Reshaping a minibinder against a MerR-type protein

The target is an HTH MerR-type domain-containing protein from Actinomycetes, possibly just one domain of it: MHSKTYGLFMPASDLTIADVSARTGLTRDTLRWYESEGLIPAVPRNSAGVRRYDEATVRMVDLLVRLRRTGMPVAVMRDFVTLVAQGARTHGRRMRLLEDHRDEIASRIRELADDLDAVDAKIGHYRQLIDAGLDCAEQTITDPGALAEQRRTN

The starting design is a 66-residue minibinder: GSVFSREELEEKAETFRQMLDVFGIRRIKSLEQFKEQFERFVEKFKLSPEEAEELFEFLFKIYFPR

Folding the sequences together gives this model.
Amino acid sequence: MHSKTYGLFMPASDLTIADVSARTGLTRDTLRWYESEGLIPAVPRNSAGVRRYDEATVRMVDLLVRLRRTGMPVAVMRDFVTLVAQGARTHGRRMRLLEDHRDEIASRIRELADDLDAVDAKIGHYRQLIDAGLDCAEQTITDPGALAEQRRTN
Amino acid sequence: GSVFSREELEEKAETFRQMLDVFGIRRIKSLEQFKEQFERFVEKFKLSPEEAEELFEFLFKIYFPR
Repeated sequence: MHSKTYGLFMPASDLTIADVSARTGLTRDTLRWYESEGLIPAVPRNSAGVRRYDEATVRMVDLLVRLRRTGMPVAVMRDFVTLVAQGARTHGRRMRLLEDHRDEIASRIRELADDLDAVDAKIGHYRQLIDAGLDCAEQTITDPGALAEQRRTN
Repeated sequence: GSVFSREELEEKAETFRQMLDVFGIRRIKSLEQFKEQFERFVEKFKLSPEEAEELFEFLFKIYFPR
């Protein structure tokens, strides 16, 4: 269902650039610059020249911002936006680009899991030293003040 | 005087940081690099000379703190 908007009213689904900025974390200037650089599709304007972010446009911008935030190279993002402009014939190529990026994200998740394990191992080592009252050379701490201070976490 | 509010300066600074990210620059390593990227920012975001002067001073304090 579609209704006309007369000057003072915006369609229920349309967002301002400020609203999109708040949702995406990009500044308004960055959003405008993304459009000019082909990192998001051209955003339609109303008759007053004001950008209209309908629901489909917002979803696409949100996707592209997420792709950039998760490390998609700028050149690949431009390719993706170009494919979007070419319509349904490019759905397969878009899917492949997203699949390759998904695989990259999955690889980074495994790396972070390994990093977390390393941090947890170090935390465990300090917990063992504290529980046993040992210094970093694994020698007994005999000063009561030092033992009390060792247990402090703040 | 001043052509930007503090809020506007902070928004411009965030835009600058976001531009650096697009160009793959995680950290400014030298004054020369900073000046190069700032000149790029001025051109791409069409800052007036007065705007550029004020923003340069603000950003310089962020990237080269004492």

The target's site includes a loop at G25, L26 and T27, a helix carrying D29, T30, W33, Y34 and E37, and the more distant R68. The binder meets it with positions 11 to 23 of its first helix and positions 44 and 45 of its second. Every structure and outcome here is computed, and none has been tested experimentally. Mutations are always in the binder, and each trial is built on and compared with the best design so far, the current lead.

What do E to P at position 14, T to V at 15, Q to I at 18 and K to M at 44 do? E14 and T15 contact target T27, Q18 hydrogen bonds to the target's loop backbone and T30, and K44 forms a salt bridge with target E37.

Prediction: A large loss, with no reliable binding pose. Proline disrupts helices and the other replacements remove polar groups, so several causes are plausible.

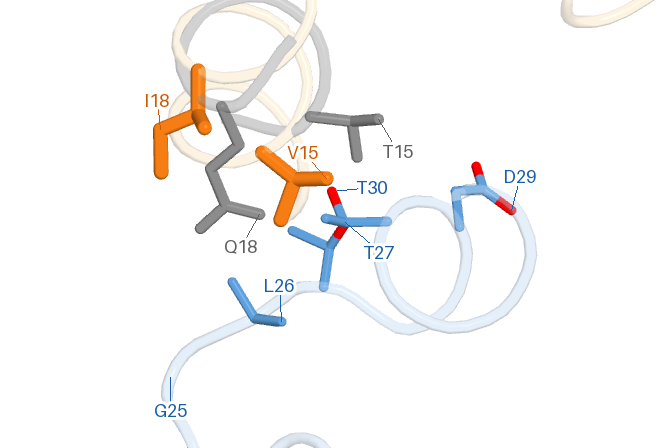
Q to I at 18 and T to V at 15, overlaid on the earlier pose near target G25, T27 and T30, with old side chains gray, new ones orange and target residues blue. These views use one predicted model apiece and draw its polar contacts as dashes; the text goes by what most predictions agree on, which may be fewer bonds.

What about E to K at position 14, T to S at 15 and K to N at 44? E14 rests against target T27, T15 hydrogen bonds to it and touches D29, and K44 contacts W33 and E37.

Prediction: The modelled interface improves, and this becomes the current lead. K14 and S15 preserve the T27 contacts, N44 trades the salt bridge for a hydrogen bond to W33, and binder F45 now also reaches T30. Keeping one hydrogen bond while adding another may help, though no mutation is isolated.

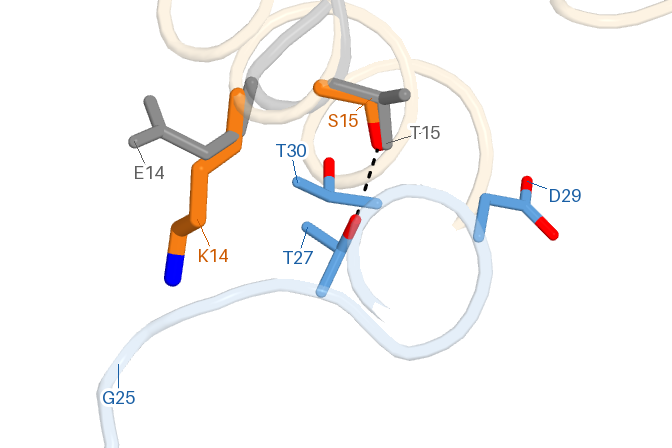
T to S at 15 and E to K at 14, near target T27 and D29.

How do M to Y at position 19 and F to Y at 45 fare? Both original residues lie against target W33, and F45 also meets D29 and T30.

Prediction: The variant scores far below the lead and cannot be placed with confidence. The contacts offer no clear explanation.

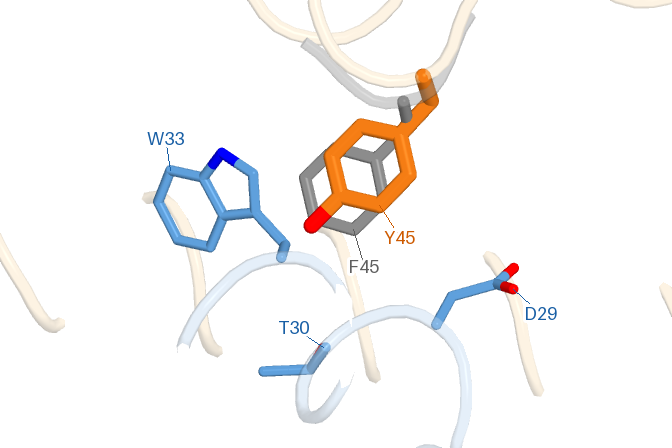
F to Y at 45, overlaid on the earlier pose beside target D29, T30 and W33.

What follows from E to V at position 11, M to F at 19, D to Y at 21 and N to H at 44? E11 grazes target T27, M19 and N44 contact W33, and D21's backbone hydrogen bonds to R68.

Prediction: This is a poorer predicted binder. V11 settles against T27, F19 and H44 retain the W33 contacts, and Y21 adds contacts with R68 and R69. The added contacts leave the decline unexplained.

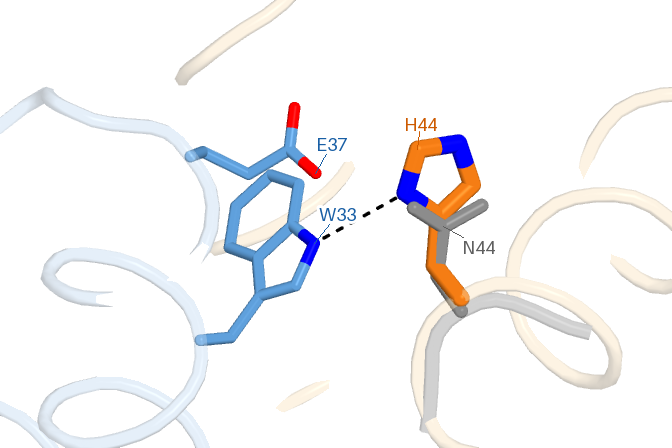
N to H at 44, near target W33 and E37.

What happens with E to I at position 11, Q to E at 18 and V to K at 22? E11 skims target T27, Q18 bonds to the loop and T30, and V22 nestles against W33, Y34 and L39.

Prediction: The interface deteriorates sharply, leaving no dependable pose. Lysine probably puts a charge in a hydrophobic patch, while glutamate lacks glutamine's hydrogen bond donor.

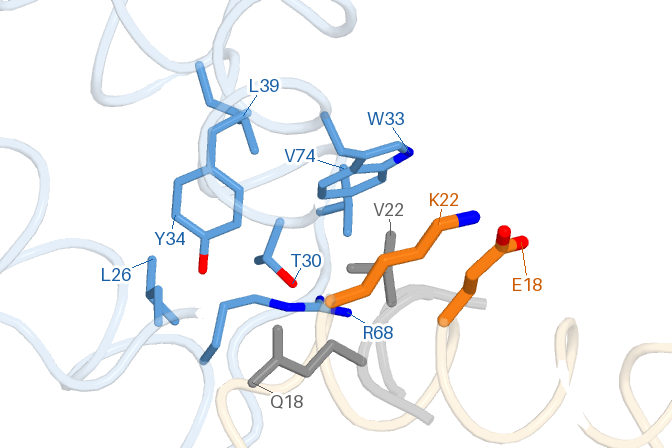
V to K at 22 and Q to E at 18, near target T30, W33, Y34 and L39.

And Q to N at position 18, M to I at 19 and F to V at 45? Q18 links the target's loop to T30, while M19 and F45 both touch W33.

Prediction: A large loss, and the binder's placement is uncertain. Asparagine may be too short for glutamine's bonds, and valine offers W33 less surface than phenylalanine.

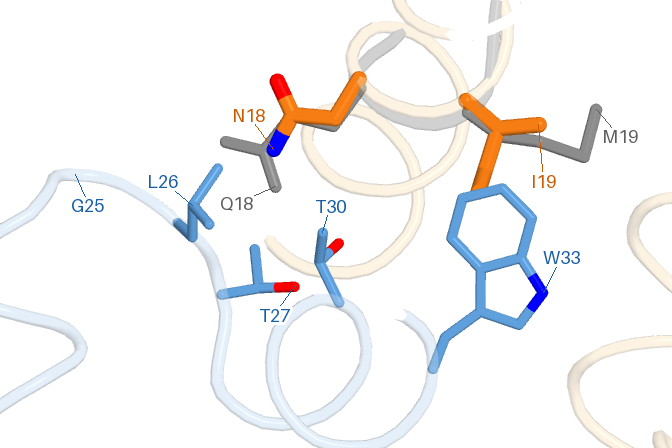
Q to N at 18 and M to I at 19, overlaid on the earlier pose near target T27, T30 and W33.

What comes of E to M at position 11, K to R at 12, Q to R at 18 and F to A at 23? E11 brushes target T27, K12 pairs with D29, Q18 bonds to the loop, and F23 leans on W33.

Prediction: The set is predicted to destabilize the complex severely, and no clear pose emerges. R12 keeps its charge, so likelier causes are the longer arginine at 18 or the missing ring at 23.

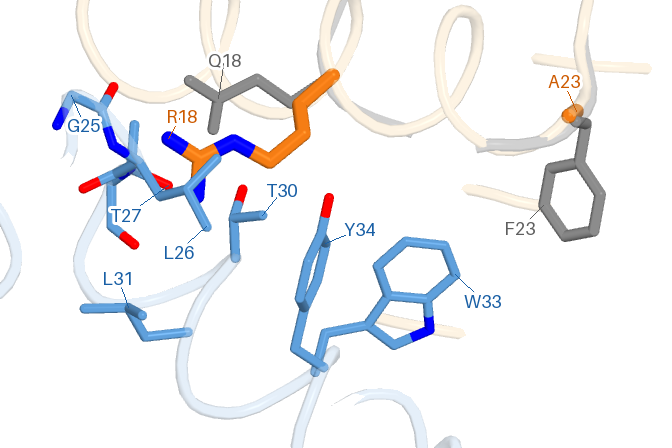
Q to R at 18 and F to A at 23, overlaid on the earlier pose near target T27, T30 and W33.

How does the binder respond to K to A at position 12, F to L at 23 and N to S at 44? K12 forms the salt bridge with target D29, and F23 and N44 contact W33.

Prediction: It scores far below the lead, without a trustworthy pose. Alanine cannot pair with D29, and serine may fall short of W33.

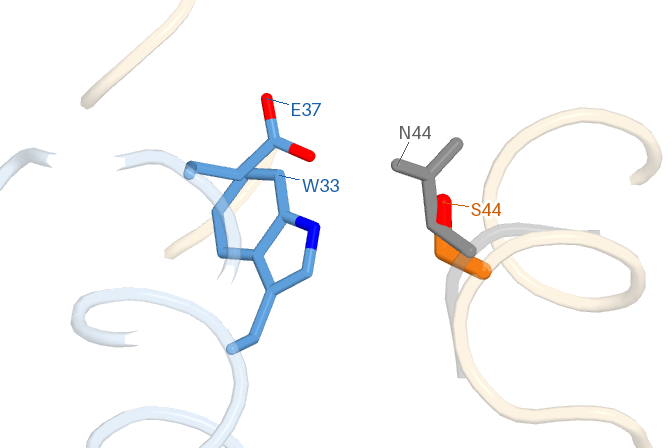
N to S at 44, overlaid on the earlier pose near target W33 and E37.

What about E to H at position 11 and F to I at 23? E11 hardly meets target T27, while F23 sits against W33.

Prediction: Another large loss, with no settled pose. Since E11 makes so little contact, replacing the flat ring at 23 with a branched chain is a plausible cause.

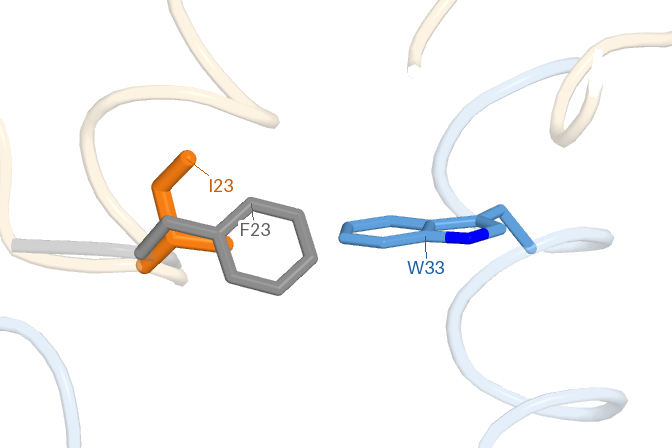
F to I at 23, beside target W33.

What do K to E at position 12, Q to R at 18, M to I at 19 and F to R at 45 bring? K12 pairs with target D29, Q18 bonds to the loop, and M19 and F45 flank W33.

Prediction: A much poorer predicted binder, with no convincing pose. Glutamate would be expected to repel D29, though any of the changes could contribute.

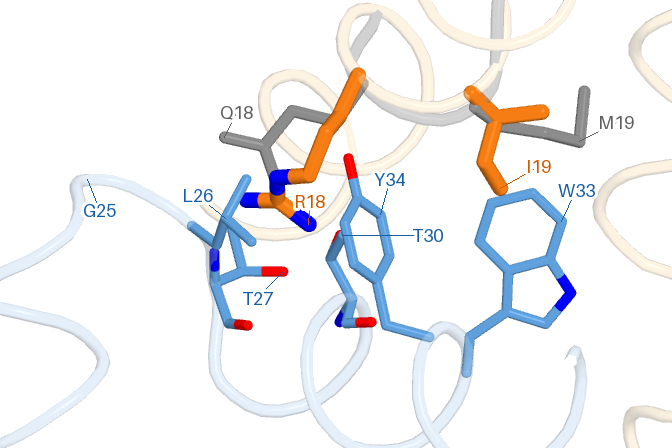
Q to R at 18 and M to I at 19, overlaid on the earlier pose near target T27, T30 and W33.

How about G to M at position 1, E to R at 11, K to L at 12 and Q to E at 18? G1 has no lasting target contact, E11 grazes T27, K12 pairs with D29, and Q18 bonds to the loop and T30.

Prediction: The interface deteriorates badly and its geometry becomes uncertain. Leucine forfeits the salt bridge, and glutamate probably cannot reproduce Q18's backbone bonds.

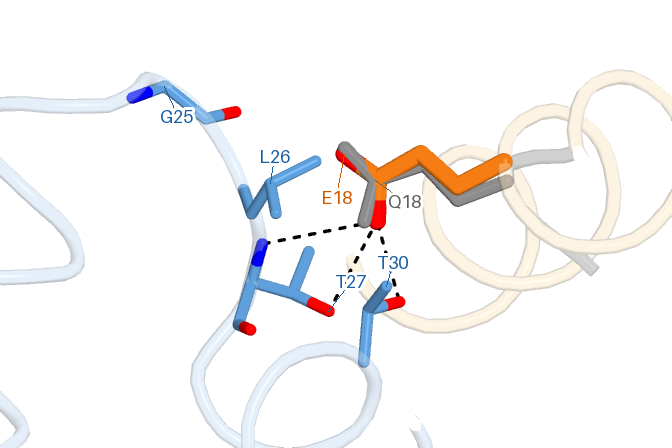
Q to E at 18, near target G25, L26, T27 and T30.

What results from E to T at position 11, K to Y at 12, M to I at 19 and N to D at 44? E11 skims target T27, K12 pairs with D29, and M19 and N44 touch W33.

Prediction: The variant scores far lower and lacks a reliable pose. The charge facing D29 is gone, and aspartate may sit uncomfortably close to target E37.

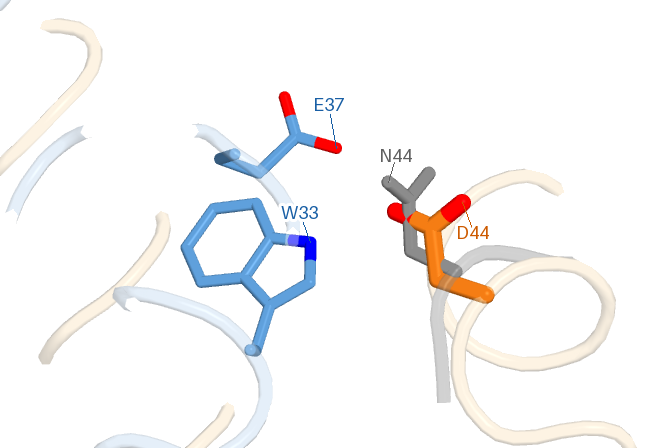
N to D at 44, overlaid on the earlier pose near target W33 and E37.

And S to V at position 15, D to S at 21 and F to Y at 45? S15 hydrogen bonds to target T27, D21's backbone bonds to R68, and F45 covers D29, T30 and W33.

Prediction: A large loss, again without a firm pose. Valine has no hydroxyl to offer T27, which may matter here as in the first trial.

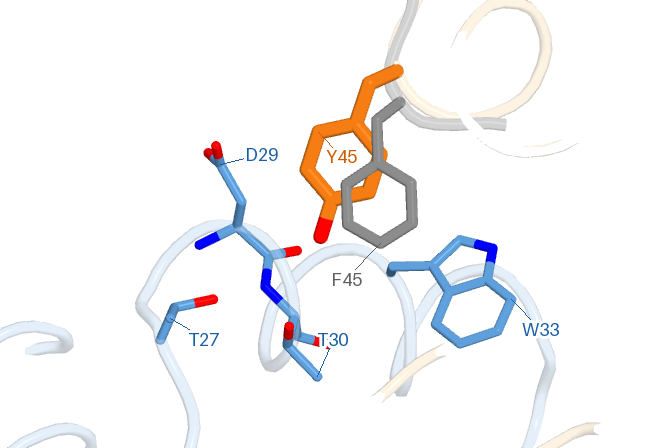
F to Y at 45, overlaid on the earlier pose near target D29, T30 and W33.

What do V to F at position 22 and Q to E at 37 do? V22 touches target W33, Y34 and L39, while binder Q37 has no consistent target contact.

Prediction: A gain, and both mutations enter the current lead. F22 keeps valine's partners, extends to R68 and V74, and makes a backbone hydrogen bond to R68 as D21 loses its own. Binder E37 stays off the interface, so fuller occupation of the hydrophobic patch is the likely, though unisolated, cause.

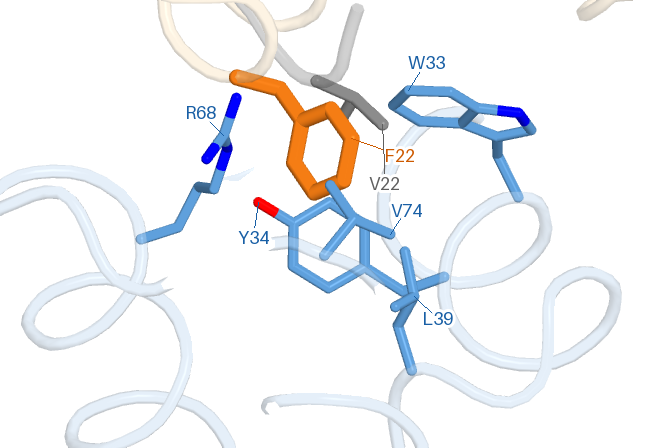
V to F at 22, among target W33, Y34, L39, R68 and V74.

What happens with K to I at position 12 and F to M at 23? K12 pairs with target D29, and F23 rests on W33.

Prediction: The pair is predicted to destabilize the complex greatly, leaving the pose unresolved. Losing the salt bridge, the ring or both could be responsible.

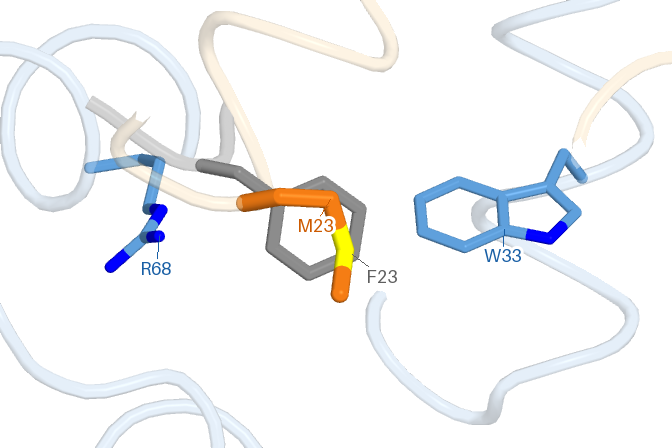
F to M at 23, near target W33 and R68.

How do K to R at position 12, M to Y at 19, F to H at 23 and F to Y at 45 fare? K12 pairs with target D29, the others touch W33, and F45 also meets D29 and T30.

Prediction: This is a better predicted binder and becomes the current lead. R12 keeps the salt bridge and lies against D29, Y19 stays on W33, and Y45 adds a hydrogen bond to T30, while H23 only brushes W33 and R68. Binder Q18 gains a bond to T27, and F22 reaches M77. These additions probably help. The same tyrosines scored far below an earlier lead, so their effect seems to depend on the surrounding residues.

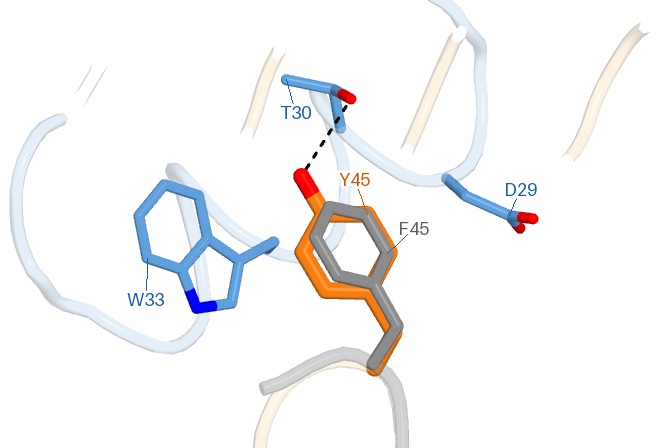
F to Y at 45, beside target D29, T30 and W33.

What about S to Q at position 15, F to L at 22 and Y to R at 45? S15 bonds to target T27, F22 fills the patch from W33 to M77, and Y45 bonds to T30 and touches W33.

Prediction: A large loss, with no credible pose. Removing both rings probably weakens packing, and glutamine may be too long beside T27.

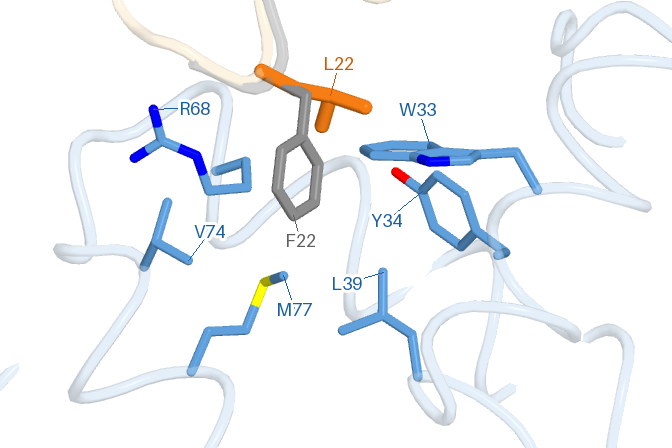
F to L at 22, overlaid on the earlier pose near target W33, Y34, L39, V74 and M77.

The best design comes from the sixteenth trial and carries forward the mutations of the second and fourteenth. It scores far above the start, with a confidently modelled interface: GSVFSREELEERAKSFRQYLDFHGIRRIKSLEQFKEEFERFVENYKLSPEEAEELFEFLFKIYFPR

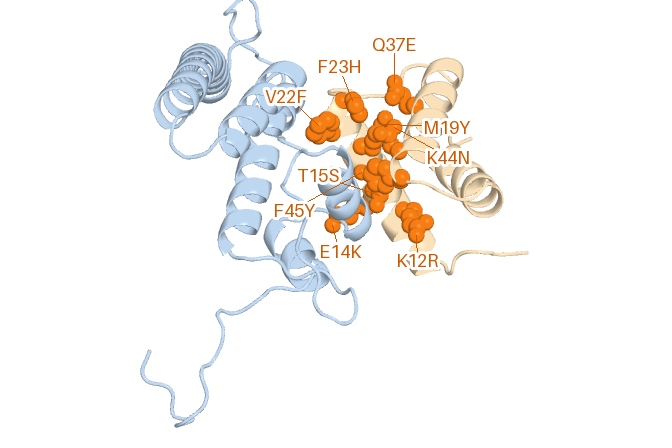
The final complex, with the target pale blue, the binder pale orange and side chains that differ from the start as orange spheres.

For this target, the predictions favor a positive side chain at binder position 12 for D29, a small hydroxyl at 15 for T27, and glutamine at 18 to link the loop backbone with T30. Positions 11 and 14 flank T27. Phenylalanine at 22 suits the patch of W33, Y34, L39, V74 and M77. Around W33, the best design uses tyrosines at 19 and 45 and asparagine at 44, with the tyrosines favored only alongside R12, F22 and H23.

The predictions disfavor sets that replace Q18, remove the positive charge at 12, put valine at 15, isoleucine at 19 or lysine at 22, or drop the ring at 23 or 45. Because every trial combines mutations, these preferences are inferences from patterns.